Nanobody substitutions at the surface of TraP

The target is TraP, a putative transcriptional regulator from bacteria, and the sequence used here may be a single domain of it. The site is a patch of helix and adjoining loop where leucines and glycines lie beside a glutamate. The binder is a nanobody of 120 residues.

Target sequence: MKEAVGRRLTLEASRLGLTGTETAAGIGCSRRTWCYYEAGKSCPDAVALARLDKLGFDVLYVITGRRSEAL

Starting nanobody: QVQLVESGGGLVQPGGSLRLSCAASGFTFSTYSMRWVRQAPGKGPEWIAVIVANGVELRTDSTKGRFTISRDNAKNTLYLQMTSLKPEDTALYYCAKSGGEEEKPGHDYRGPGTQVTVSS

The predicted pose of the binder on its target:
Amino acid sequence: MKEAVGRRLTLEASRLGLTGTETAAGIGCSRRTWCYYEAGKSCPDAVALARLDKLGFDVLYVITGRRSEAL
Amino acid sequence: QVQLVESGGGLVQPGGSLRLSCAASGFTFSTYSMRWVRQAPGKGPEWIAVIVANGVELRTDSTKGRFTISRDNAKNTLYLQMTSLKPEDTALYYCAKSGGEEEKPGHDYRGPGTQVTVSS
Repeated sequence: MKEAVGRRLTLEASRLGLTGTETAAGIGCSRRTWCYYEAGKSCPDAVALARLDKLGFDVLYVITGRRSEAL
Repeated sequence: QVQLVESGGGLVQPGGSLRLSCAASGFTFSTYSMRWVRQAPGKGPEWIAVIVANGVELRTDSTKGRFTISRDNAKNTLYLQMTSLKPEDTALYYCAKSGGEEEKPGHDYRGPGTQVTVSS
């Protein structure tokens, strides 16, 4: 589950055209922490997910694999 | 065909200000993340700021809040407002467009750049 969340984080950053450095800056974490999220070594908490949502990440997709529009 | 053309660079004294512009054509400007990158002589590229297609602005910590990115979608133009300029800000500044879904990460389009020189 954590690995799948990490892969979807990488895919969403790519869809938005954001680098890991830019995304880490955008959610107020270190690049090391962001790398851990993408690798599935840890998961973003609810606050980090809210910050990712503000950047334009589809957080439903990140968590569940389902897109936020009409399934 | 994607074109990005930067302007507004030049020679400025330390403490001065400049506004860089990037005129974009050949794509739907408003739907892409746009960024400024600089490259000083003998150094690798350094990311400065990005504005996400949804309007969110992010900046590198190394400029300590002195630089502000903005965009005007009606004019297809990206801006970088630079203040309190220092000699270490001397570099070629260029804008870059993120790739679309059919383009691979790291294959951004960029302009030829505009030179900023901060010197007394």

Every structure and binding outcome described here is computed, not measured. Numbering runs sequentially along each chain and follows no antibody scheme.

In the starting model, the nanobody's CDR2 sets V50, V52, V56 and L58 against a largely nonpolar surface around target L18, G26 and L55. Binder S33, R35 and N54 make hydrogen bonds to the backbone of target L16, G17 and L55, respectively. Target E22 forms a salt bridge with binder R35 and a hydrogen bond with the framework residue W47.

1. L58F, in CDR2, leaves the predicted hold on the target looser than in the starting design. The leucine rests against target G26 and L55. With phenylalanine, the binder cannot be placed reliably, so its contacts are unknown. Glycine lets a partner come very close to a helix, and a rigid aromatic ring may be too large for that close fit.

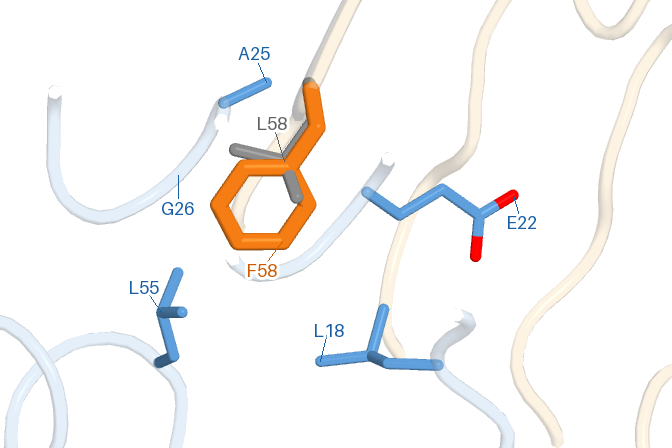
L58F laid onto the earlier design's pose near target G26 and L55, with the old side chain gray, the new one orange and target residues blue. The close-ups each come from a single predicted structure, whose polar contacts are dashed; only those that persist from model to model count as bonds in the text.

2. What N54M does is reduce predicted binding relative to the starting design. This CDR2 asparagine makes a hydrogen bond to the backbone of target L55. The variant's pose is uncertain, but methionine lacks the amide needed to keep that bond, which is a plausible reason for the loss.

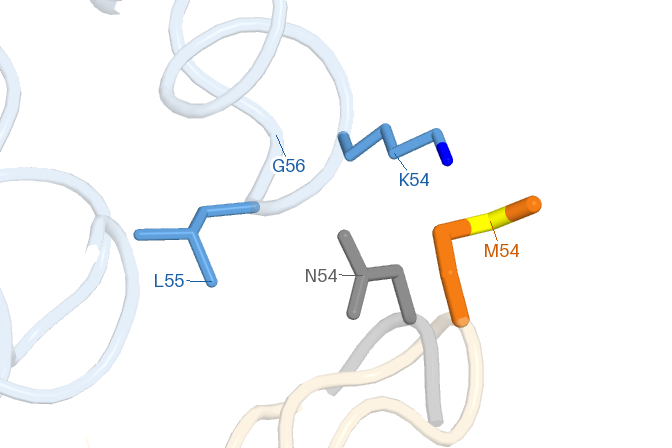
N54M beside target K54, L55 and G56.

3. V50F yields a binder expected to grip the target less firmly than the starting design. The CDR2 valine lies against target L18 and E22, in the middle of the site. No dependable arrangement emerges for phenylalanine. Both residues are hydrophobic, so the likely difficulty is finding room for the ring.

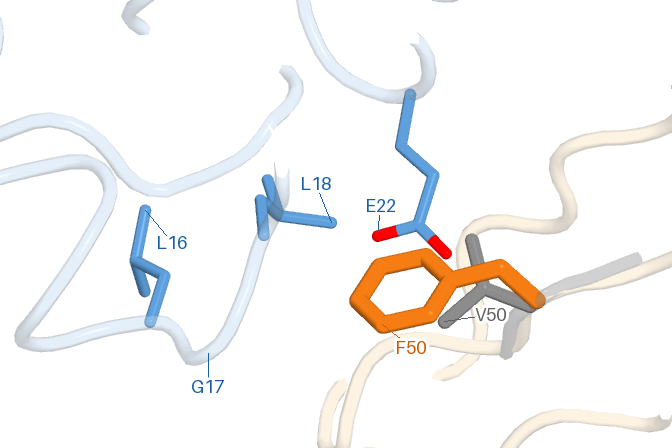
V50F laid onto the earlier design's pose, with target L16, G17, L18 and E22.

4. The substitution is R35V, in CDR1, and the computed verdict is destabilizing for binding. Arginine reaches both the backbone of target G17 and the carboxylate of target E22. A short, uncharged valine can supply neither the hydrogen bond nor the salt bridge, although the model is too uncertain to show what it does instead. The starting design stays in place.

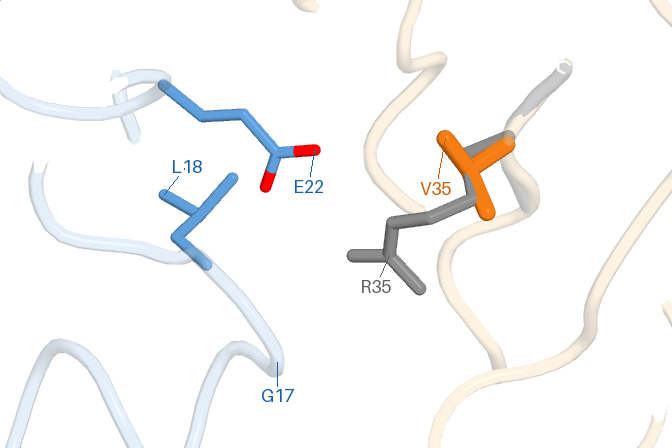
R35V laid onto the earlier design's pose, with target G17, L18 and E22.

5. S98N, in CDR3, leaves the modelled hold about as it was. Serine sits against target G17, whereas asparagine only grazes it. Since weakening this contact makes little difference, it probably contributes little. The substitution is not kept.

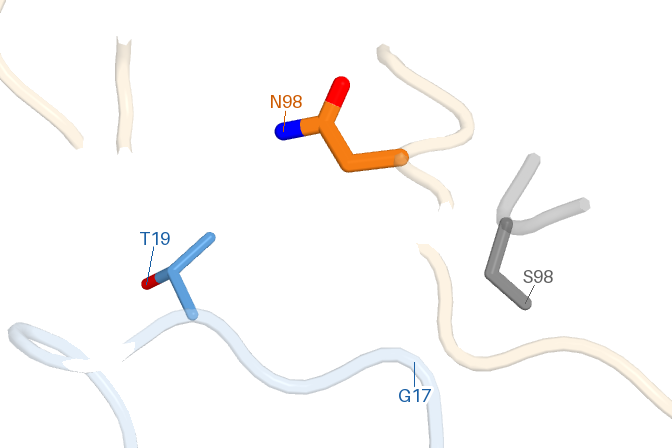
S98N near target G17 and T19.

6. What L58I does is boost predicted binding over the starting design. Isoleucine keeps the leucine's contacts with target G26 and L55 and adds target L18, E22 and A25. The two side chains are isomers, but isoleucine branches nearer the backbone. Together with L58F, this suggests that the surface selects for shape as well as hydrophobicity. I58 is carried forward in the best design so far.

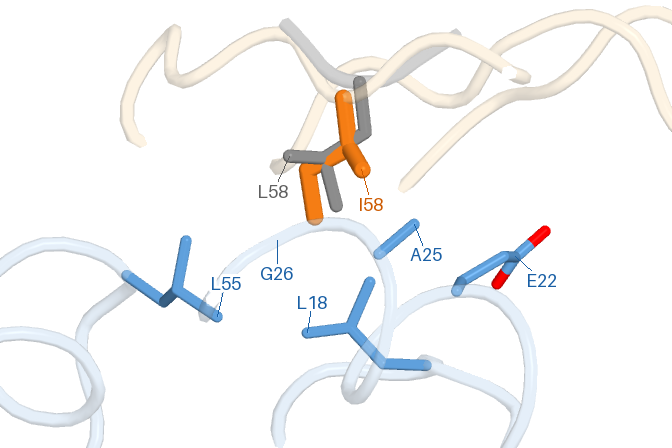
L58I among target L18, E22, A25, G26 and L55.

7. R35S yields a binder predicted to grip less firmly than the best design so far. Serine makes a hydrogen bond to target E22, but the salt bridge and the bond to the backbone of target G17 are gone. Elsewhere, binder S33 gains contact with target G17, and binder H107 gains a hydrogen bond to target E22. These additions apparently fall short of replacing the arginine.

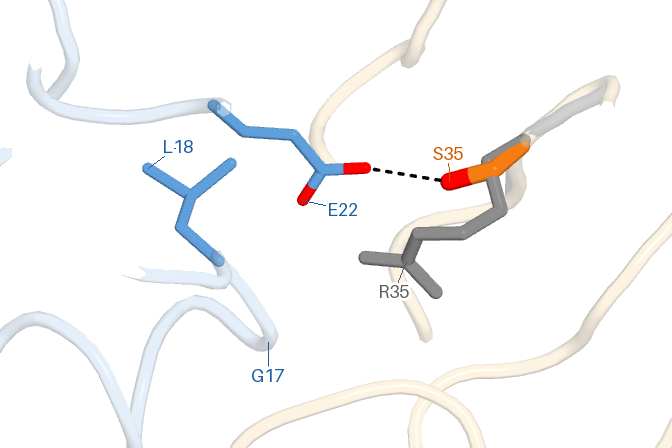
R35S beside target G17, L18 and E22.

8. For V50K, the computed verdict is strongly destabilizing for binding. Valine touches target L18 and E22, and the lysine variant has no trustworthy pose. A nearby glutamate does not guarantee a useful salt bridge. Here lysine would probably bury its charge against a leucine, while target E22 already has a partner in binder R35.

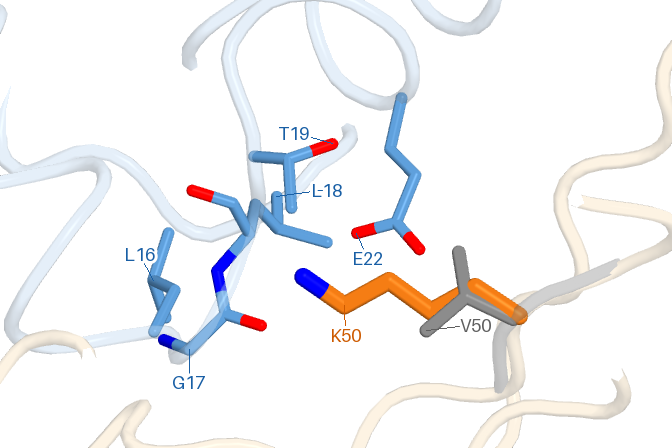
V50K laid onto the earlier design's pose, with target residues including L18 and E22.

9. V52Y, in CDR2, leaves the predicted hold far looser than in the best design so far. Valine makes a compact nonpolar contact with target L18. The tyrosine variant cannot be positioned with confidence, perhaps because its much larger side chain keeps the two surfaces from closing.

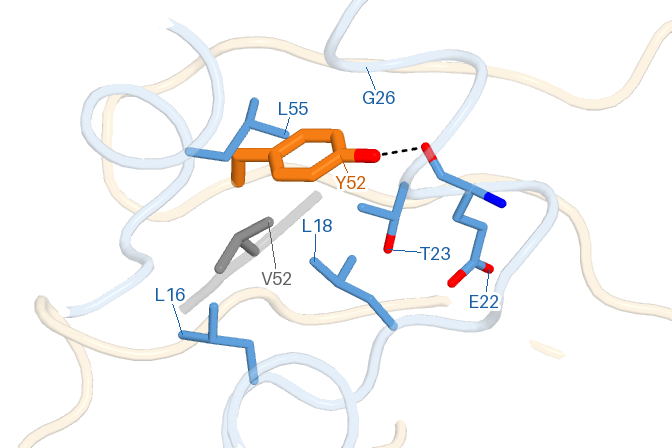
V52Y with target L16, L18, E22, T23, G26 and L55.

10. What R35N does is sharply reduce predicted binding. Arginine bonds to the backbone of target G17 and both lies against and pairs with target E22, while the contacts of asparagine remain unresolved. Asparagine is polar but short and neutral, so polarity alone seems insufficient here.

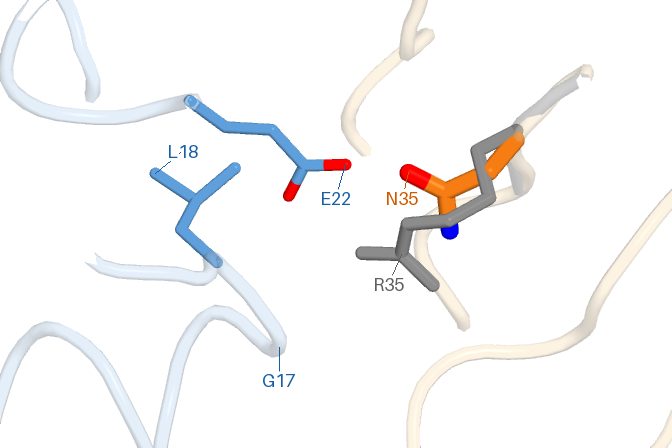
R35N laid onto the earlier design's pose, with target G17, L18 and E22.

11. E101Y, in CDR3, yields a binder expected to grip more firmly than the best design so far. The glutamate touches target R15, whereas tyrosine lies against target T19 and makes hydrogen bonds to target T19 and E22. Binder E102 gains hydrogen bonds to target T19 and T21, while binder R35 and S98 lose their packing against target E22 and G17, respectively. The benefit may come from the new contacts, from removing a negative charge near an acidic target residue, or from both. Y101 is carried forward with I58.

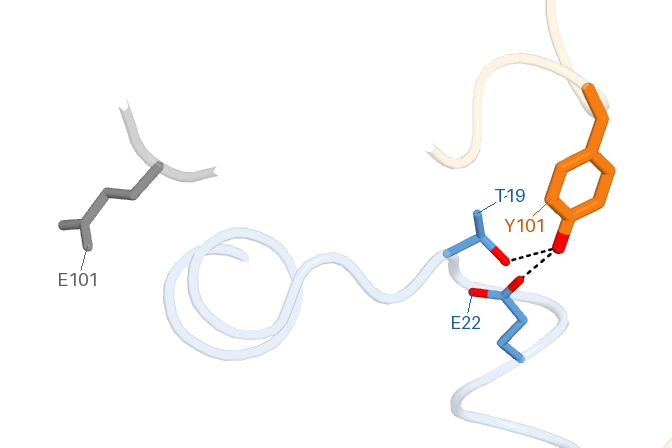
E101Y beside target T19 and E22, with the old binder laid onto the new pose.

12. The substitution is I58R, and it is predicted to be strongly destabilizing for binding. In the best design so far, isoleucine covers target L18, A25, G26 and L55. The arginine variant gives no reliable pose. None of these four residues offers a countercharge, so a long, charged side chain is probably a poor match.

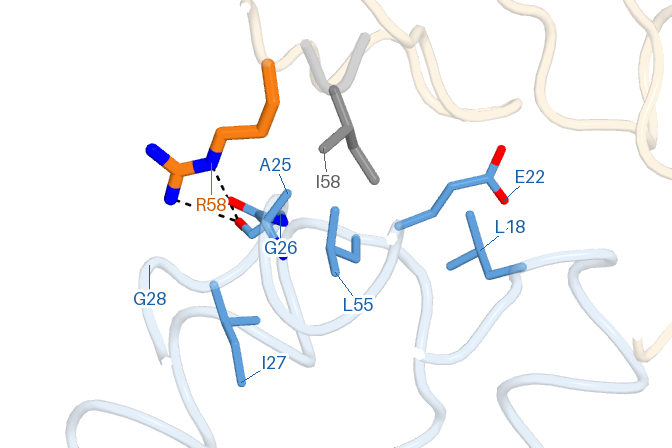
I58R with target residues including L18, A25, G26 and L55.

13. S33R, in CDR1, leaves the modelled hold far looser. Serine makes a hydrogen bond to the backbone of target L16 and rests on target G17. Where arginine would settle is unclear, but a gap narrow enough for serine to span is unlikely to accommodate it.

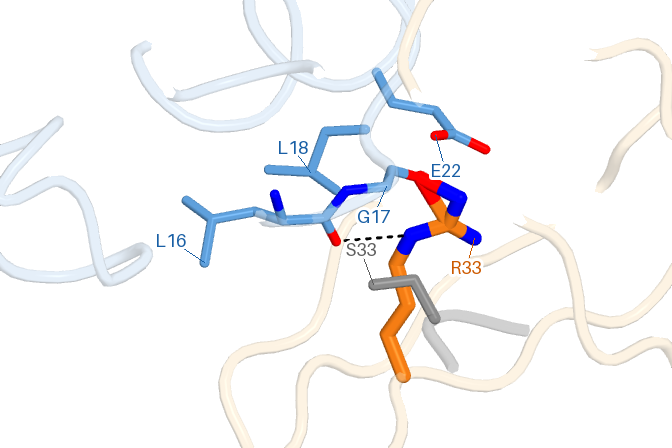
S33R near target L16, G17, L18 and E22.

14. What V52Y does, now in the design carrying Y101, is again greatly reduce predicted binding. The valine's contact with target L18 once more gives way to an uncertain pose. The same result in two backgrounds suggests a local problem of fit that the CDR3 substitution does not relieve.

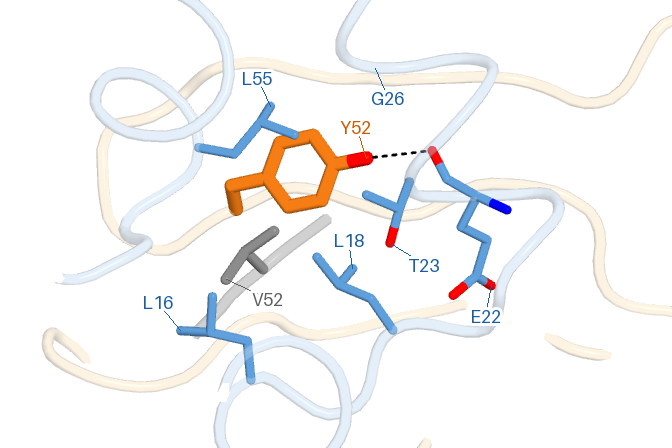
V52Y with target residues including L16, L18 and L55.

15. S33A yields a binder predicted to grip less firmly than the best design so far. Without the hydroxyl, the bond to the backbone of target L16 disappears, and alanine only brushes target L16 and G17. Binder W47 also loses its hydrogen bond to target E22, and binder V50 and V52 lose contact with target L18. The cost may therefore reflect a wider loosening of the interface.

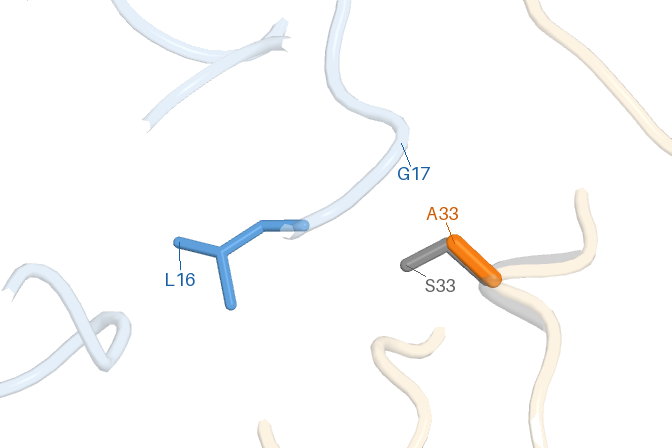
S33A beside target L16 and G17.

16. For E57T, in CDR2, the computed verdict is stabilizing for binding. Neither glutamate nor threonine makes a lasting contact with the target, and binder E102 loses its hydrogen bonds to target T19 and T21. The contacts do not explain the gain, though they suggest that those two bonds are dispensable. T57 joins I58 and Y101 in the best design so far.

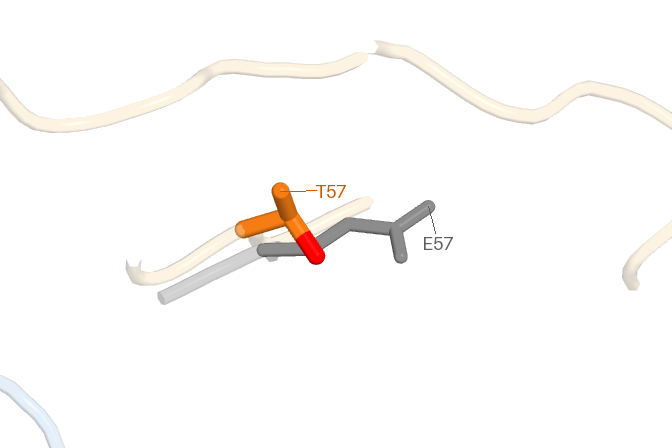
E57T, with no target residue near enough to be drawn.

17. R35T leaves the predicted hold far looser than in the best design so far. Threonine scarcely reaches target E22, so the salt bridge is lost, along with the bond to the backbone of target G17. Binder W47 also loses its hydrogen bond to target E22. As with valine, serine and asparagine, the missing length and positive charge are the likely cause.

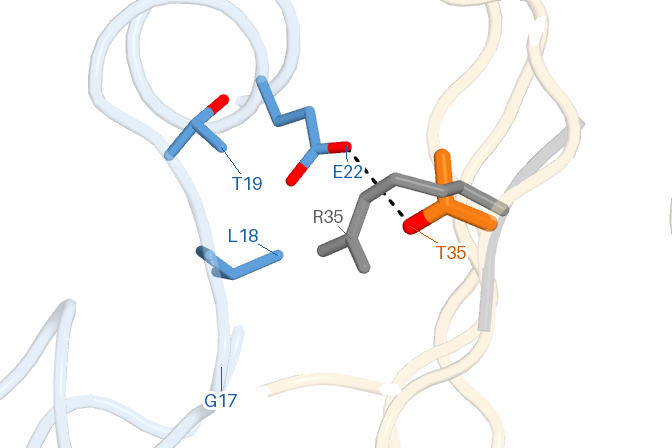
R35T near target G17, L18, T19 and E22.

18. What V56F does, in CDR2, is sharply reduce predicted binding. Valine touches target L55, and phenylalanine touches both target K54 and L55. However, three contacts vanish elsewhere: binder S33 with target G17, binder V52 with target L16, and binder I58 with target L18. The ring may gain its extra contact by wedging its neighbours away from the target.

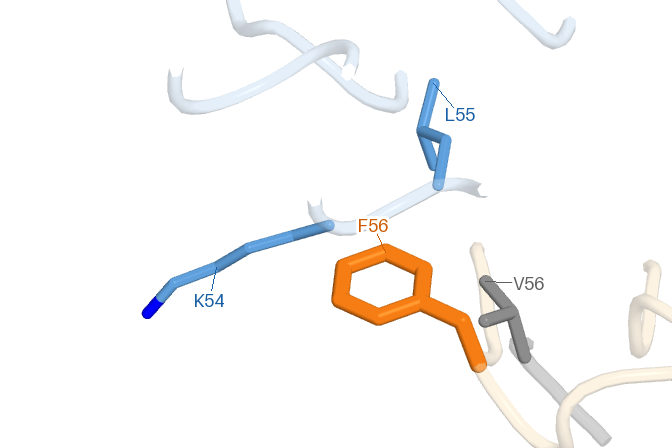
V56F beside target K54 and L55.

19. S33A, now in the design carrying T57, yields a binder expected to grip about as firmly as the best design so far. Alanine again gives up the bond to the backbone of target L16, but this time it stays against target G17 and the neighbouring contacts survive. The hydroxyl thus seems to matter less when the surrounding interface holds. Serine is retained.

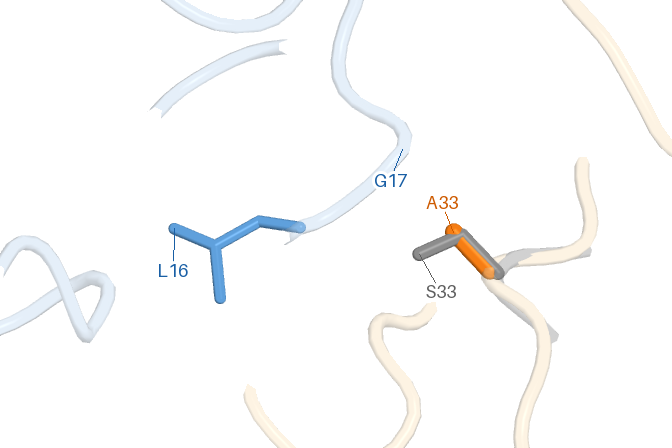
S33A with target L16 and G17.

The best design overall carries E57T, L58I and E101Y. It is predicted to bind far better than the starting nanobody, and its interface is modelled with confidence.

Final sequence: QVQLVESGGGLVQPGGSLRLSCAASGFTFSTYSMRWVRQAPGKGPEWIAVIVANGVTIRTDSTKGRFTISRDNAKNTLYLQMTSLKPEDTALYYCAKSGGYEEKPGHDYRGPGTQVTVSS

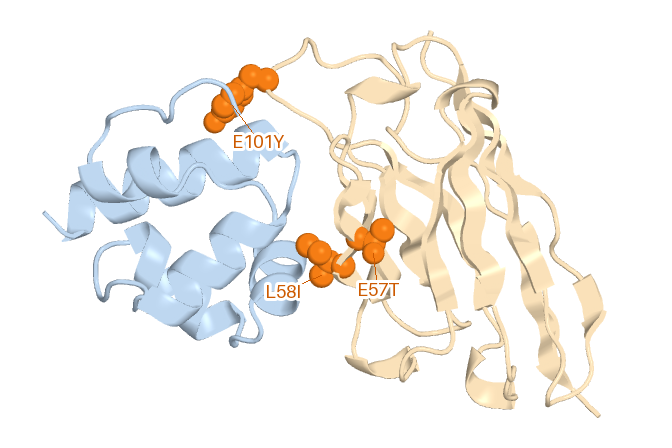
The whole final complex, with the target pale blue, the binder pale orange and the side chains that differ from the start as orange spheres.

On the polar side of the site, the predictions favor a binder organized around target E22 and the nearby loop backbone. Binder position 35 calls for arginine, which reaches both, and every shorter, neutral replacement tried fares worse. Binder W47, which is never varied, also bonds to target E22 and covers target T21 and A25. Tyrosine is preferred to glutamate at binder position 101, where it can engage target T19 and E22. Binder position 33 should stay small, with serine more dependable than alanine, and position 54 does better with a backbone-bonding asparagine than with methionine.

Over the patch formed by target L16, L18, A25, G26 and L55, the predictions favor compact, branched, nonpolar side chains in CDR2: valine at 50, 52 and 56, and isoleucine at 58. They also prefer threonine to glutamate at binder position 57, for reasons the contacts leave open. The substitutions to avoid, by these predictions, are aromatic rings at binder positions 50, 52, 56 and 58, and long, positively charged side chains at 33, 50 and 58.